# A nanobody against an HTH GntR-type domain

A proline sat at the turn between two strands of the target, an HTH gntR-type domain-containing protein. Nearby lay exposed hydrophobic side chains and helices bearing both acidic and basic residues.

The target sequence: MVPTEGNTVPPRYRYEQIADDLAERIASGEFAPGSKLPSRRELIEHYGVTEPVIDRAMQILRIKGITETLPGVGVFVAE

The starting nanobody, our first baseline: QVQLVESGGGLVQAGGSLRLSCAASGSISSNLTAGWYRQAPGKERELVAAITSGGRTEYADSVKGRFTISRDNAKNTVYLQMNSLKPEDTAVYYCNFGDYYGDYVYPGGPDYWGKGTPVTVSS

This is the structural model for those sequences.
Amino acid sequence: MVPTEGNTVPPRYRYEQIADDLAERIASGEFAPGSKLPSRRELIEHYGVTEPVIDRAMQILRIKGITETLPGVGVFVAE
Amino acid sequence: QVQLVESGGGLVQAGGSLRLSCAASGSISSNLTAGWYRQAPGKERELVAAITSGGRTEYADSVKGRFTISRDNAKNTVYLQMNSLKPEDTAVYYCNFGDYYGDYVYPGGPDYWGKGTPVTVSS
Repeated sequence: MVPTEGNTVPPRYRYEQIADDLAERIASGEFAPGSKLPSRRELIEHYGVTEPVIDRAMQILRIKGITETLPGVGVFVAE
Repeated sequence: QVQLVESGGGLVQAGGSLRLSCAASGSISSNLTAGWYRQAPGKERELVAAITSGGRTEYADSVKGRFTISRDNAKNTVYLQMNSLKPEDTAVYYCNFGDYYGDYVYPGGPDYWGKGTPVTVSS
């Protein structure tokens, strides 16, 4: 759980929880820098959520610069 | 406002080379994936090559070994070195900077396209 700024710690949306979990798995070395992350379909299955939830989680990682995407190939851990 | 300015297209003999350039004017995020797409008359637009901000590349099978994509993040510019050109490479080439997931840009994310630069390869 990542604390929010301010006075409260509300429940986070599922896509935020997934983004944080993926970031932790990357930071722990489960996915090495430069390596390809599991596919969208694999992530949907793993987290038990819908495609839009995974897409939103992955957008967070990309905006933070944690991952980068090659069209038609996949999502990679940034170096 | 962001504008993409393509250059380097033209007419070339088969076996020849061209170098395409595409510079973004204005402020863009340096972490966008850049790419070159092409569309021949009567055909669907296809990805030719893509490059991430970190330098990872992908190429269409038809151009592997002949084309090289590169970028200069400081100048927000993407390049396509096209060697050993064939008549089949004749198309309008478009540059793109986008916030991708899979084959598509994230909903509401940046997706910038150039106007296209024609390339004609004569036999």

Every structure and binding outcome here came from computation, not measurement. Numbering runs sequentially along each chain, without an antibody scheme, and substitutions always refer to the binder.

## CDR2 and CDR3 along the strands and helices

Round 1 combined p.Glu58Val + p.Asp99Trp, replacing acids in CDR2 and CDR3 with hydrophobic residues. The baseline had no dependable pose, so neither acid had known partners. Predicted affinity fell, and the variant also lacked a clear placement.

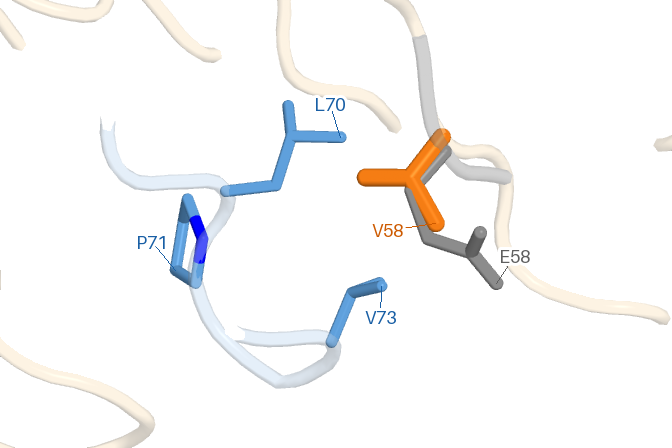
The site of p.Glu58Val with target Leu70, Pro71 and Val73, showing the old side chain in gray, the new in orange and the target in blue. In every panel, a dashed line is a polar contact in that particular model; the text follows the consensus of the predictions, so the two can differ.

Round 2 enlarged two CDR3 residues with p.Gly102His + p.Tyr106Trp, again with no prior contacts to consult. Predicted affinity held about level. The larger rings brought no settled pose.

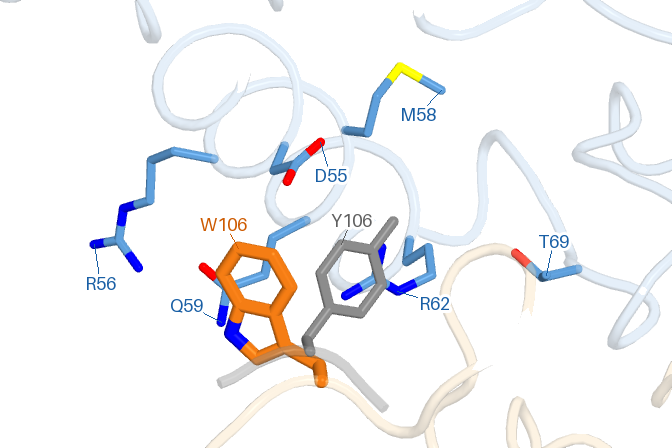
A view of p.Tyr106Trp with target Asp55, Met58, Gln59 and Arg62.

Round 3 revisited those unplaced residues with p.Gly102Asn + p.Tyr106Val. The variant roughly matched the baseline in silico. Binder Asn102 grazed target Arg40, Val75 and the stretch from Thr69 to Gly72, while Val106 brushed target Gln59 and Arg62, apparently too lightly to matter.

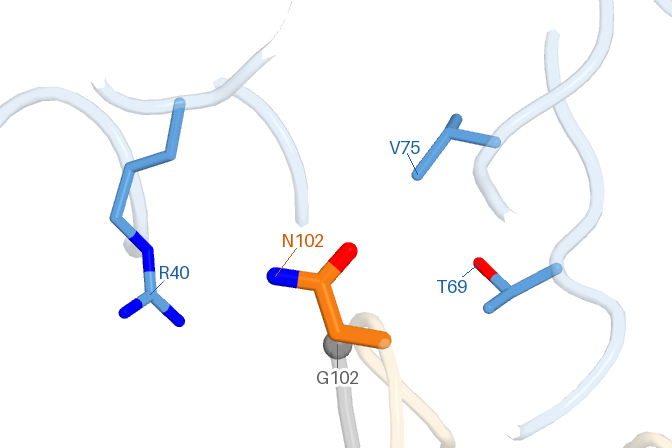
Here p.Gly102Asn appears with target Arg40, Thr69 and Val75.

In round 4, p.Asn31Arg + p.Arg56Asn added a positive charge to CDR1 and removed one from CDR2, both at positions without assigned contacts. The pair was predicted to weaken binding, and no reliable pose emerged to explain why.

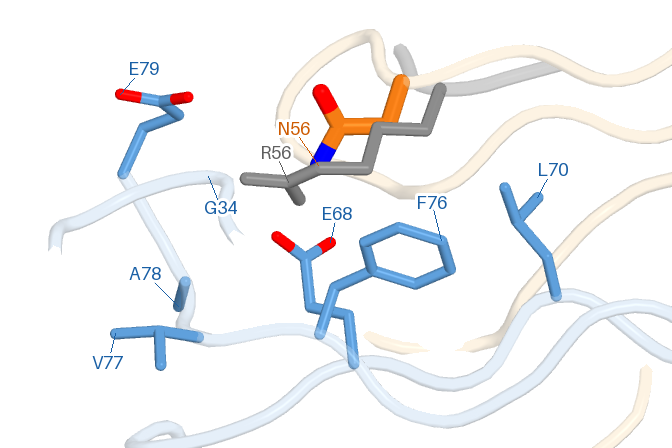
The surroundings of p.Arg56Asn, including target Glu68, Phe76 and Glu79.

Round 5, still from the unplaced starting design, introduced two basic residues through p.Glu58Lys + p.Tyr101Arg. Predicted affinity rose sharply, and this became the baseline. Binder Lys58 lay against target Leu70 and Val73, a surface suited to lysine's hydrocarbon stem. Binder Arg101 formed a salt bridge with target Asp55, despite the like charge of target Arg40 nearby. Added positive charge may have suited the site's acids, but neither substitution was tested alone.

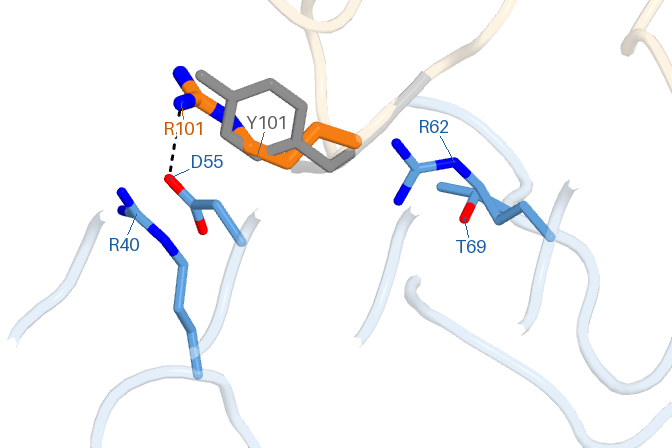
A close-up of p.Tyr101Arg with target Arg40 and Asp55.

## Around the target's turn and Asp55

Round 6 tried p.Ile51Tyr + p.Gly102Trp. Binder Ile51 had only skimmed target Leu70, and Gly102 had lightly met target Thr69, Pro71 and Gly72. The variant badly underperformed in silico and lost its defined pose. The large rings may have crowded the interface or distorted the binder's loops.

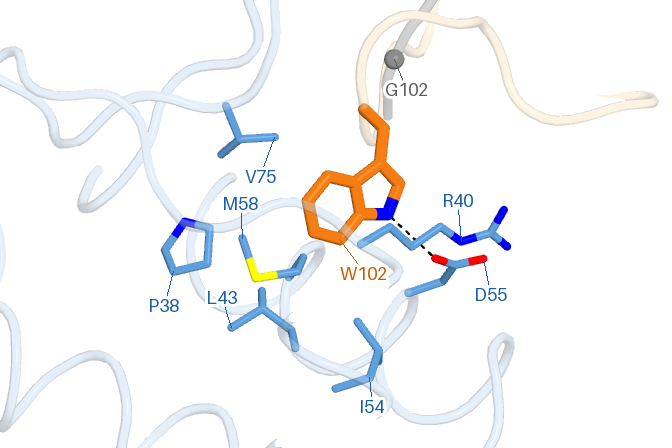
The site of p.Gly102Trp with target Arg40, Asp55, Met58 and Val75.

Round 7 brought p.Arg101Leu + p.Tyr106Pro. Binder Arg101 had paired with target Asp55, while Tyr106 rested on target Asp55 and Gln59. Predicted affinity scarcely moved, and the baseline stayed. Leu101 packed against target Asp55, but Pro106 made no lasting contact, and binder Tyr100 and Asp103 lost hydrogen bonds to target Arg62 and Gly72, respectively. Relief of repulsion from target Arg40 perhaps offset these losses; the salt bridge was evidently dispensable in this combination.

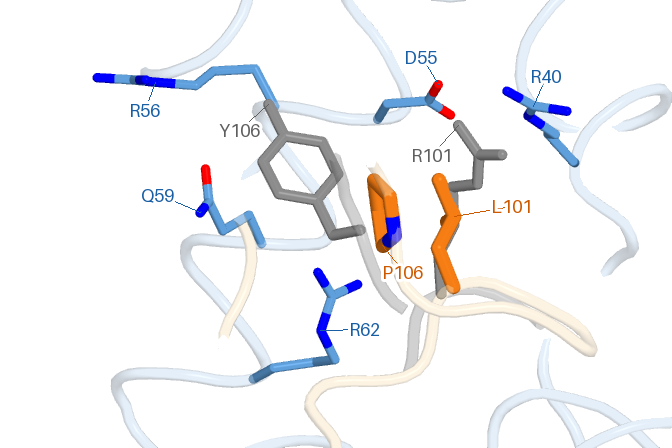
Both p.Arg101Leu + p.Tyr106Pro, with target Arg40, Asp55 and Gln59.

With p.Lys58Gly + p.Arg101Phe, round 8 replaced the lysine covering target Leu70 and Val73 and the arginine bridging to target Asp55. This was predicted to weaken binding. Binder Gly58 hardly reached target Leu70, while Phe101 lay against target Arg40, Asp55 and Met58. Since position 101 had tolerated leucine, the lost lysine packing was a plausible cause, though the phenylalanine could also have contributed.

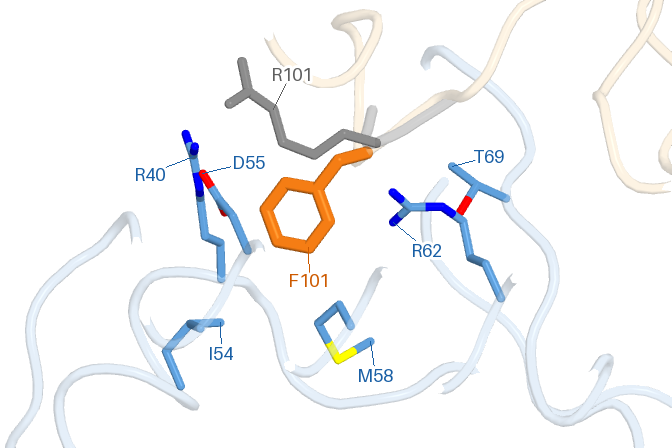
A view of p.Arg101Phe among target Arg40, Asp55 and Met58.

## The strand from target Glu68 to Leu70

Round 9 tested p.Thr33Asn + p.Gly54Asn. In CDR1, Thr33 had hydrogen-bonded to the target's Thr69 backbone and leaned on its Pro71; in CDR2, the Gly54 backbone had bonded to target Glu68. Predicted affinity dropped steeply, and the pose became uncertain. Asparagine can hydrogen-bond too, but it may have lacked the compact fit of either original residue.

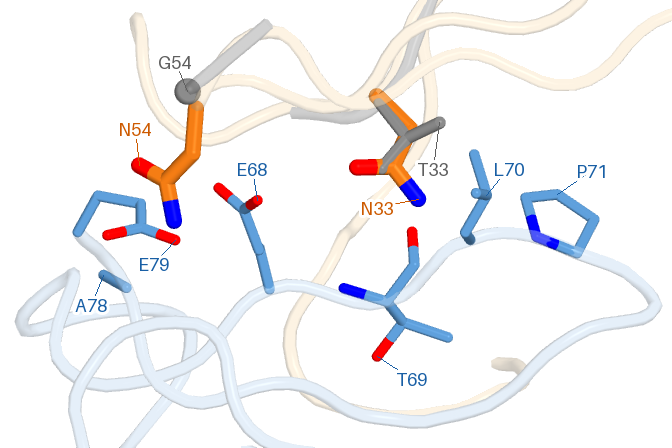
The p.Thr33Asn + p.Gly54Asn variant laid onto the baseline pose, with target Glu68, Thr69 and Pro71.

In round 10 came p.Arg56Met + p.Tyr100Gln. Binder Arg56 had formed salt bridges with target Glu68 and Glu79, hydrogen-bonded to the target's Gly34 backbone and packed against its Gly34, Leu70 and Phe76. Binder Tyr100 had covered target Thr69 and Pro71, with backbone hydrogen bonds to target Arg62 and Thr69. The pair was predicted to weaken binding greatly, and no trustworthy pose remained. Methionine cannot make salt bridges and glutamine has no ring for packing, so either loss could have been responsible.

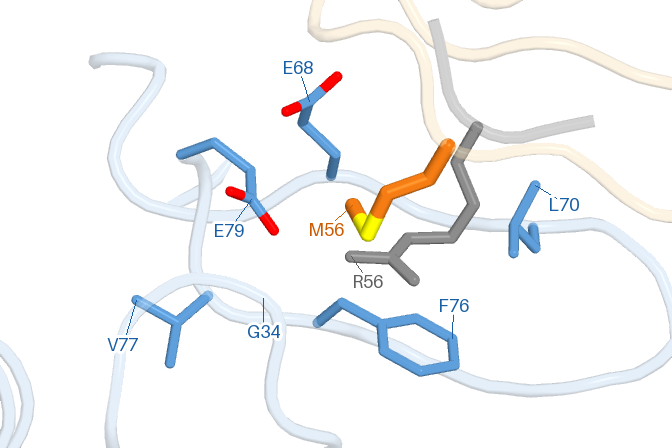
The site of p.Arg56Met with target Gly34, Glu68, Phe76 and Glu79.

## The binder's loops near target Arg62

Round 11 paired p.Asn31Gly + p.Val105Thr. Binder Asn31 had hydrogen-bonded to the backbone of target Arg62 and Ile63, whereas Val105 had no persistent partner. The variant outperformed the baseline in silico and replaced it. Neither new residue kept a stable hold on the target, so contacts did not explain the gain. Glycine might have relaxed CDR1, or threonine might have better suited an exposed position.

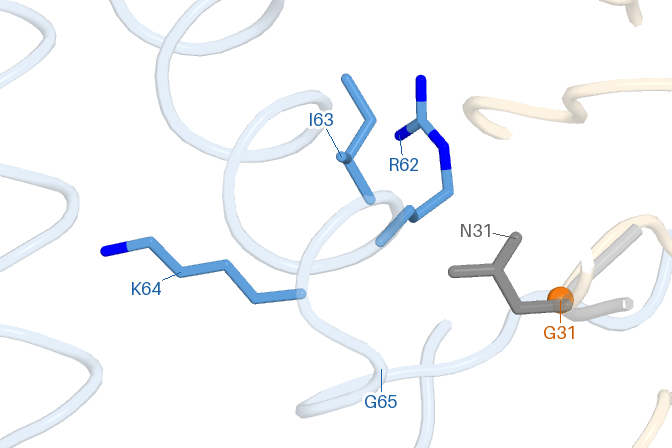
A close-up of p.Asn31Gly with target Arg62 and Ile63.

Round 12 made one substitution, p.Asp99Glu, lengthening the CDR3 acid that formed a salt bridge with target Arg62. Down went predicted affinity, by a wide margin. Binder Glu99 kept the bridge and added packing on that arginine, but binder Tyr106 lost its packing on target Gln59. With charge unchanged, the extra methylene probably disturbed the loop's fit.

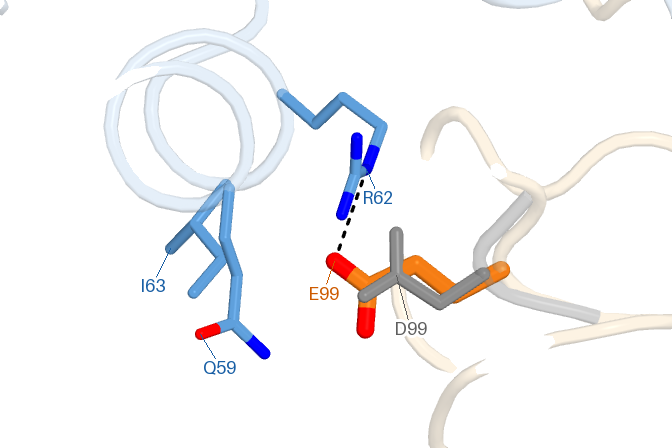
Here p.Asp99Glu appears with target Gln59, Arg62 and Ile63.

Round 13 tested p.Asp99Glu + p.Asp103Gly, altering both that bridging acid and one that hydrogen-bonded to the target's Gly72 backbone. The combination heavily underperformed in silico. The pose shifted, with binder Glu99 retaining its bridge and hydrogen-bonding to target Gln59, while Gly103 only brushed target Gly72 and Gly74. Binder Tyr106 came away from target Asp55 and Gln59. Glutamate alone had already been costly, so the glycine's share was unclear.

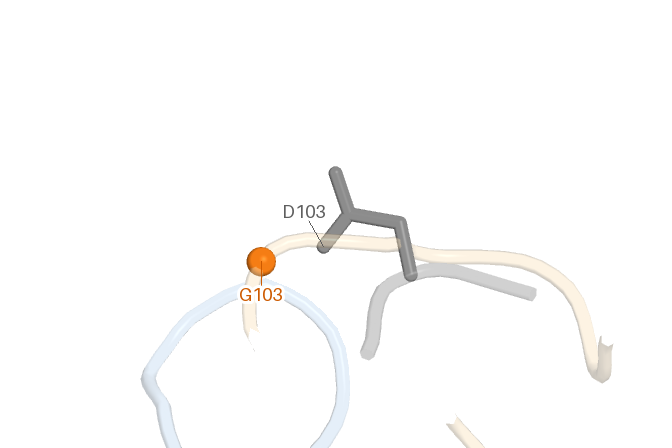
The site of p.Asp103Gly, with the old binder laid onto the new pose and no target residue near enough to draw.

In round 14, p.Ser29Asp placed an acid at a CDR1 position that had made no consistent contact. It was predicted to strengthen binding and joined the baseline. Binder Asp29 formed a salt bridge with target Arg62. Binder Tyr106 also gained a hydrogen bond to the target's Gln59 backbone, although Tyr100 lost its backbone bond to target Arg62. A second acidic partner for this arginine was the likeliest explanation.

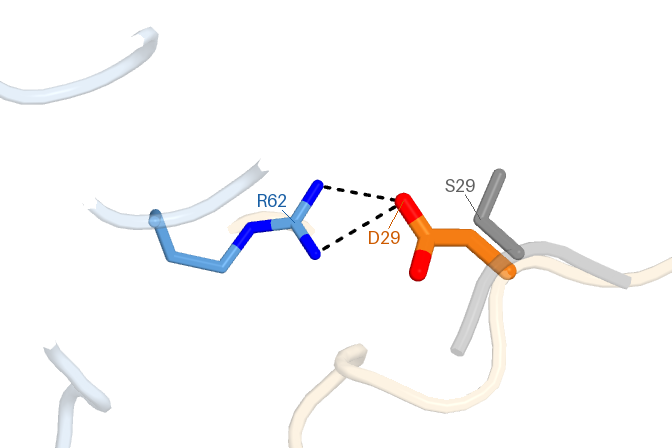
A view of p.Ser29Asp with target Arg62.

## CDR1 and CDR2 beside the target's strand

Round 15 examined p.Thr52Arg + p.Tyr100Phe. Binder Thr52 had hydrogen-bonded to target Glu68 and nestled against it and target Leu70. Binder Tyr100 still covered target Thr69 and Pro71, its backbone bonded to the former. Predicted affinity plunged, leaving no credible pose. Arginine may have been too long for threonine's place, even beside an acid, though the loss of the tyrosine hydroxyl could not be excluded.

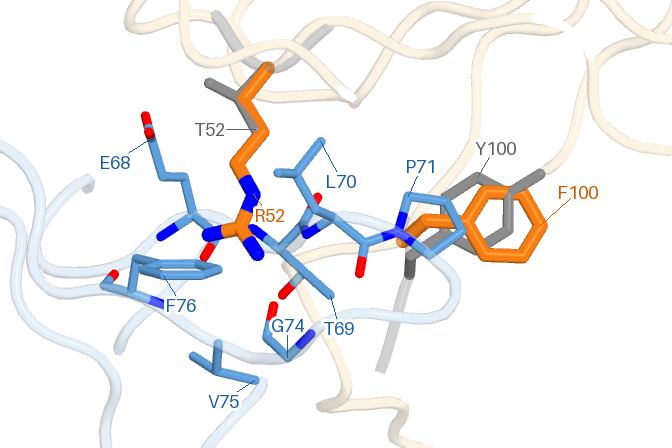
The p.Thr52Arg + p.Tyr100Phe variant laid onto the baseline pose, with target Glu68, Thr69, Leu70 and Pro71.

Round 16 used p.Thr33Asn + p.Gly54Tyr. As before, binder Thr33 had held target Thr69 and Pro71, and the Gly54 backbone had bonded to target Glu68. These substitutions were predicted to weaken binding severely, and the pose again became unresolved. Rounds 9 and 16 shared Asn33 and the loss of glycine, so either could account for both results.

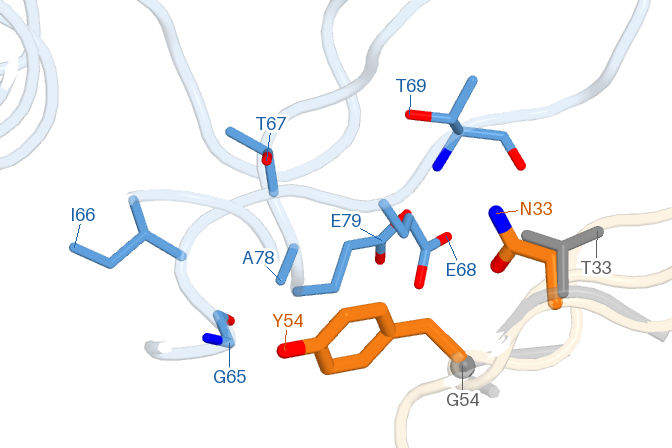
The p.Thr33Asn + p.Gly54Tyr variant laid onto the baseline pose, with target Thr67, Glu68 and Thr69.

Round 17 applied p.Gly31Asp + p.Thr57Ser to residues that had only grazed target Arg62 and Leu70, respectively. The variant underperformed by a large margin in silico. Both light contacts persisted, but binder Thr33 lost its packing on target Pro71. The added acid made no salt bridge and may have reshaped CDR1, although the contacts explained little of so large a drop.

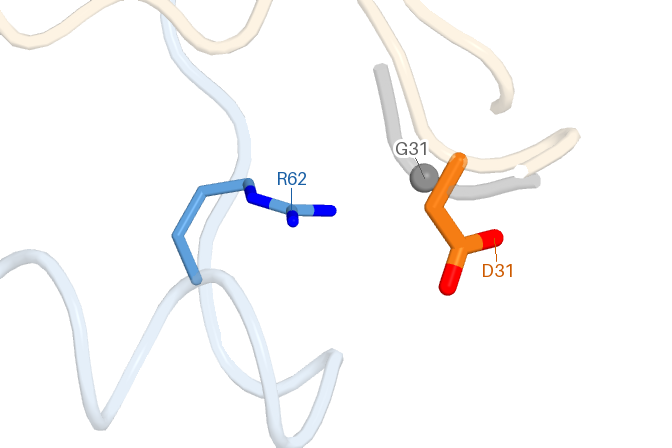
A close-up of p.Gly31Asp with target Arg62.

## The interface as a whole

The best design came from round 14 and carried p.Ser29Asp + p.Asn31Gly + p.Glu58Lys + p.Tyr101Arg + p.Val105Thr. It far outperformed the start in silico, with a confidently modelled interface.

Its sequence: QVQLVESGGGLVQAGGSLRLSCAASGSIDSGLTAGWYRQAPGKERELVAAITSGGRTKYADSVKGRFTISRDNAKNTVYLQMNSLKPEDTAVYYCNFGDYRGDYTYPGGPDYWGKGTPVTVSS

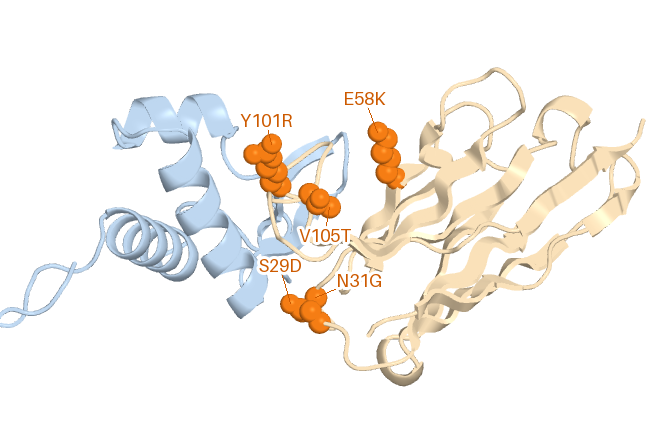
The whole final complex, with the target pale blue, the binder pale orange and side chains that differ from the start as orange spheres.

Along the target's strand and turn, the predictions favored a close fit: compact binder Thr33, Ala50, Thr52 and Gly54, and the ring of Tyr100, across target Glu68 to Pro71. They favored long basic side chains in CDR2, with Arg56 reaching target Glu68 and Glu79 and Lys58 lying over target Leu70 and Val73. Most of this evidence came from paired substitutions.

The clearest preference was for short acids at binder positions 29 and 99, both facing target Arg62. Binder Arg101 and Tyr106 covered the target's helix around Asp55, but appeared more replaceable.

The predictions argued against glutamate at binder position 99 and, less certainly, against bulk at 51, 52 and 54, asparagine at 33 or an acid at 31. They favored complementary charge only where the side chain could reach its partner without disturbing the surrounding packing.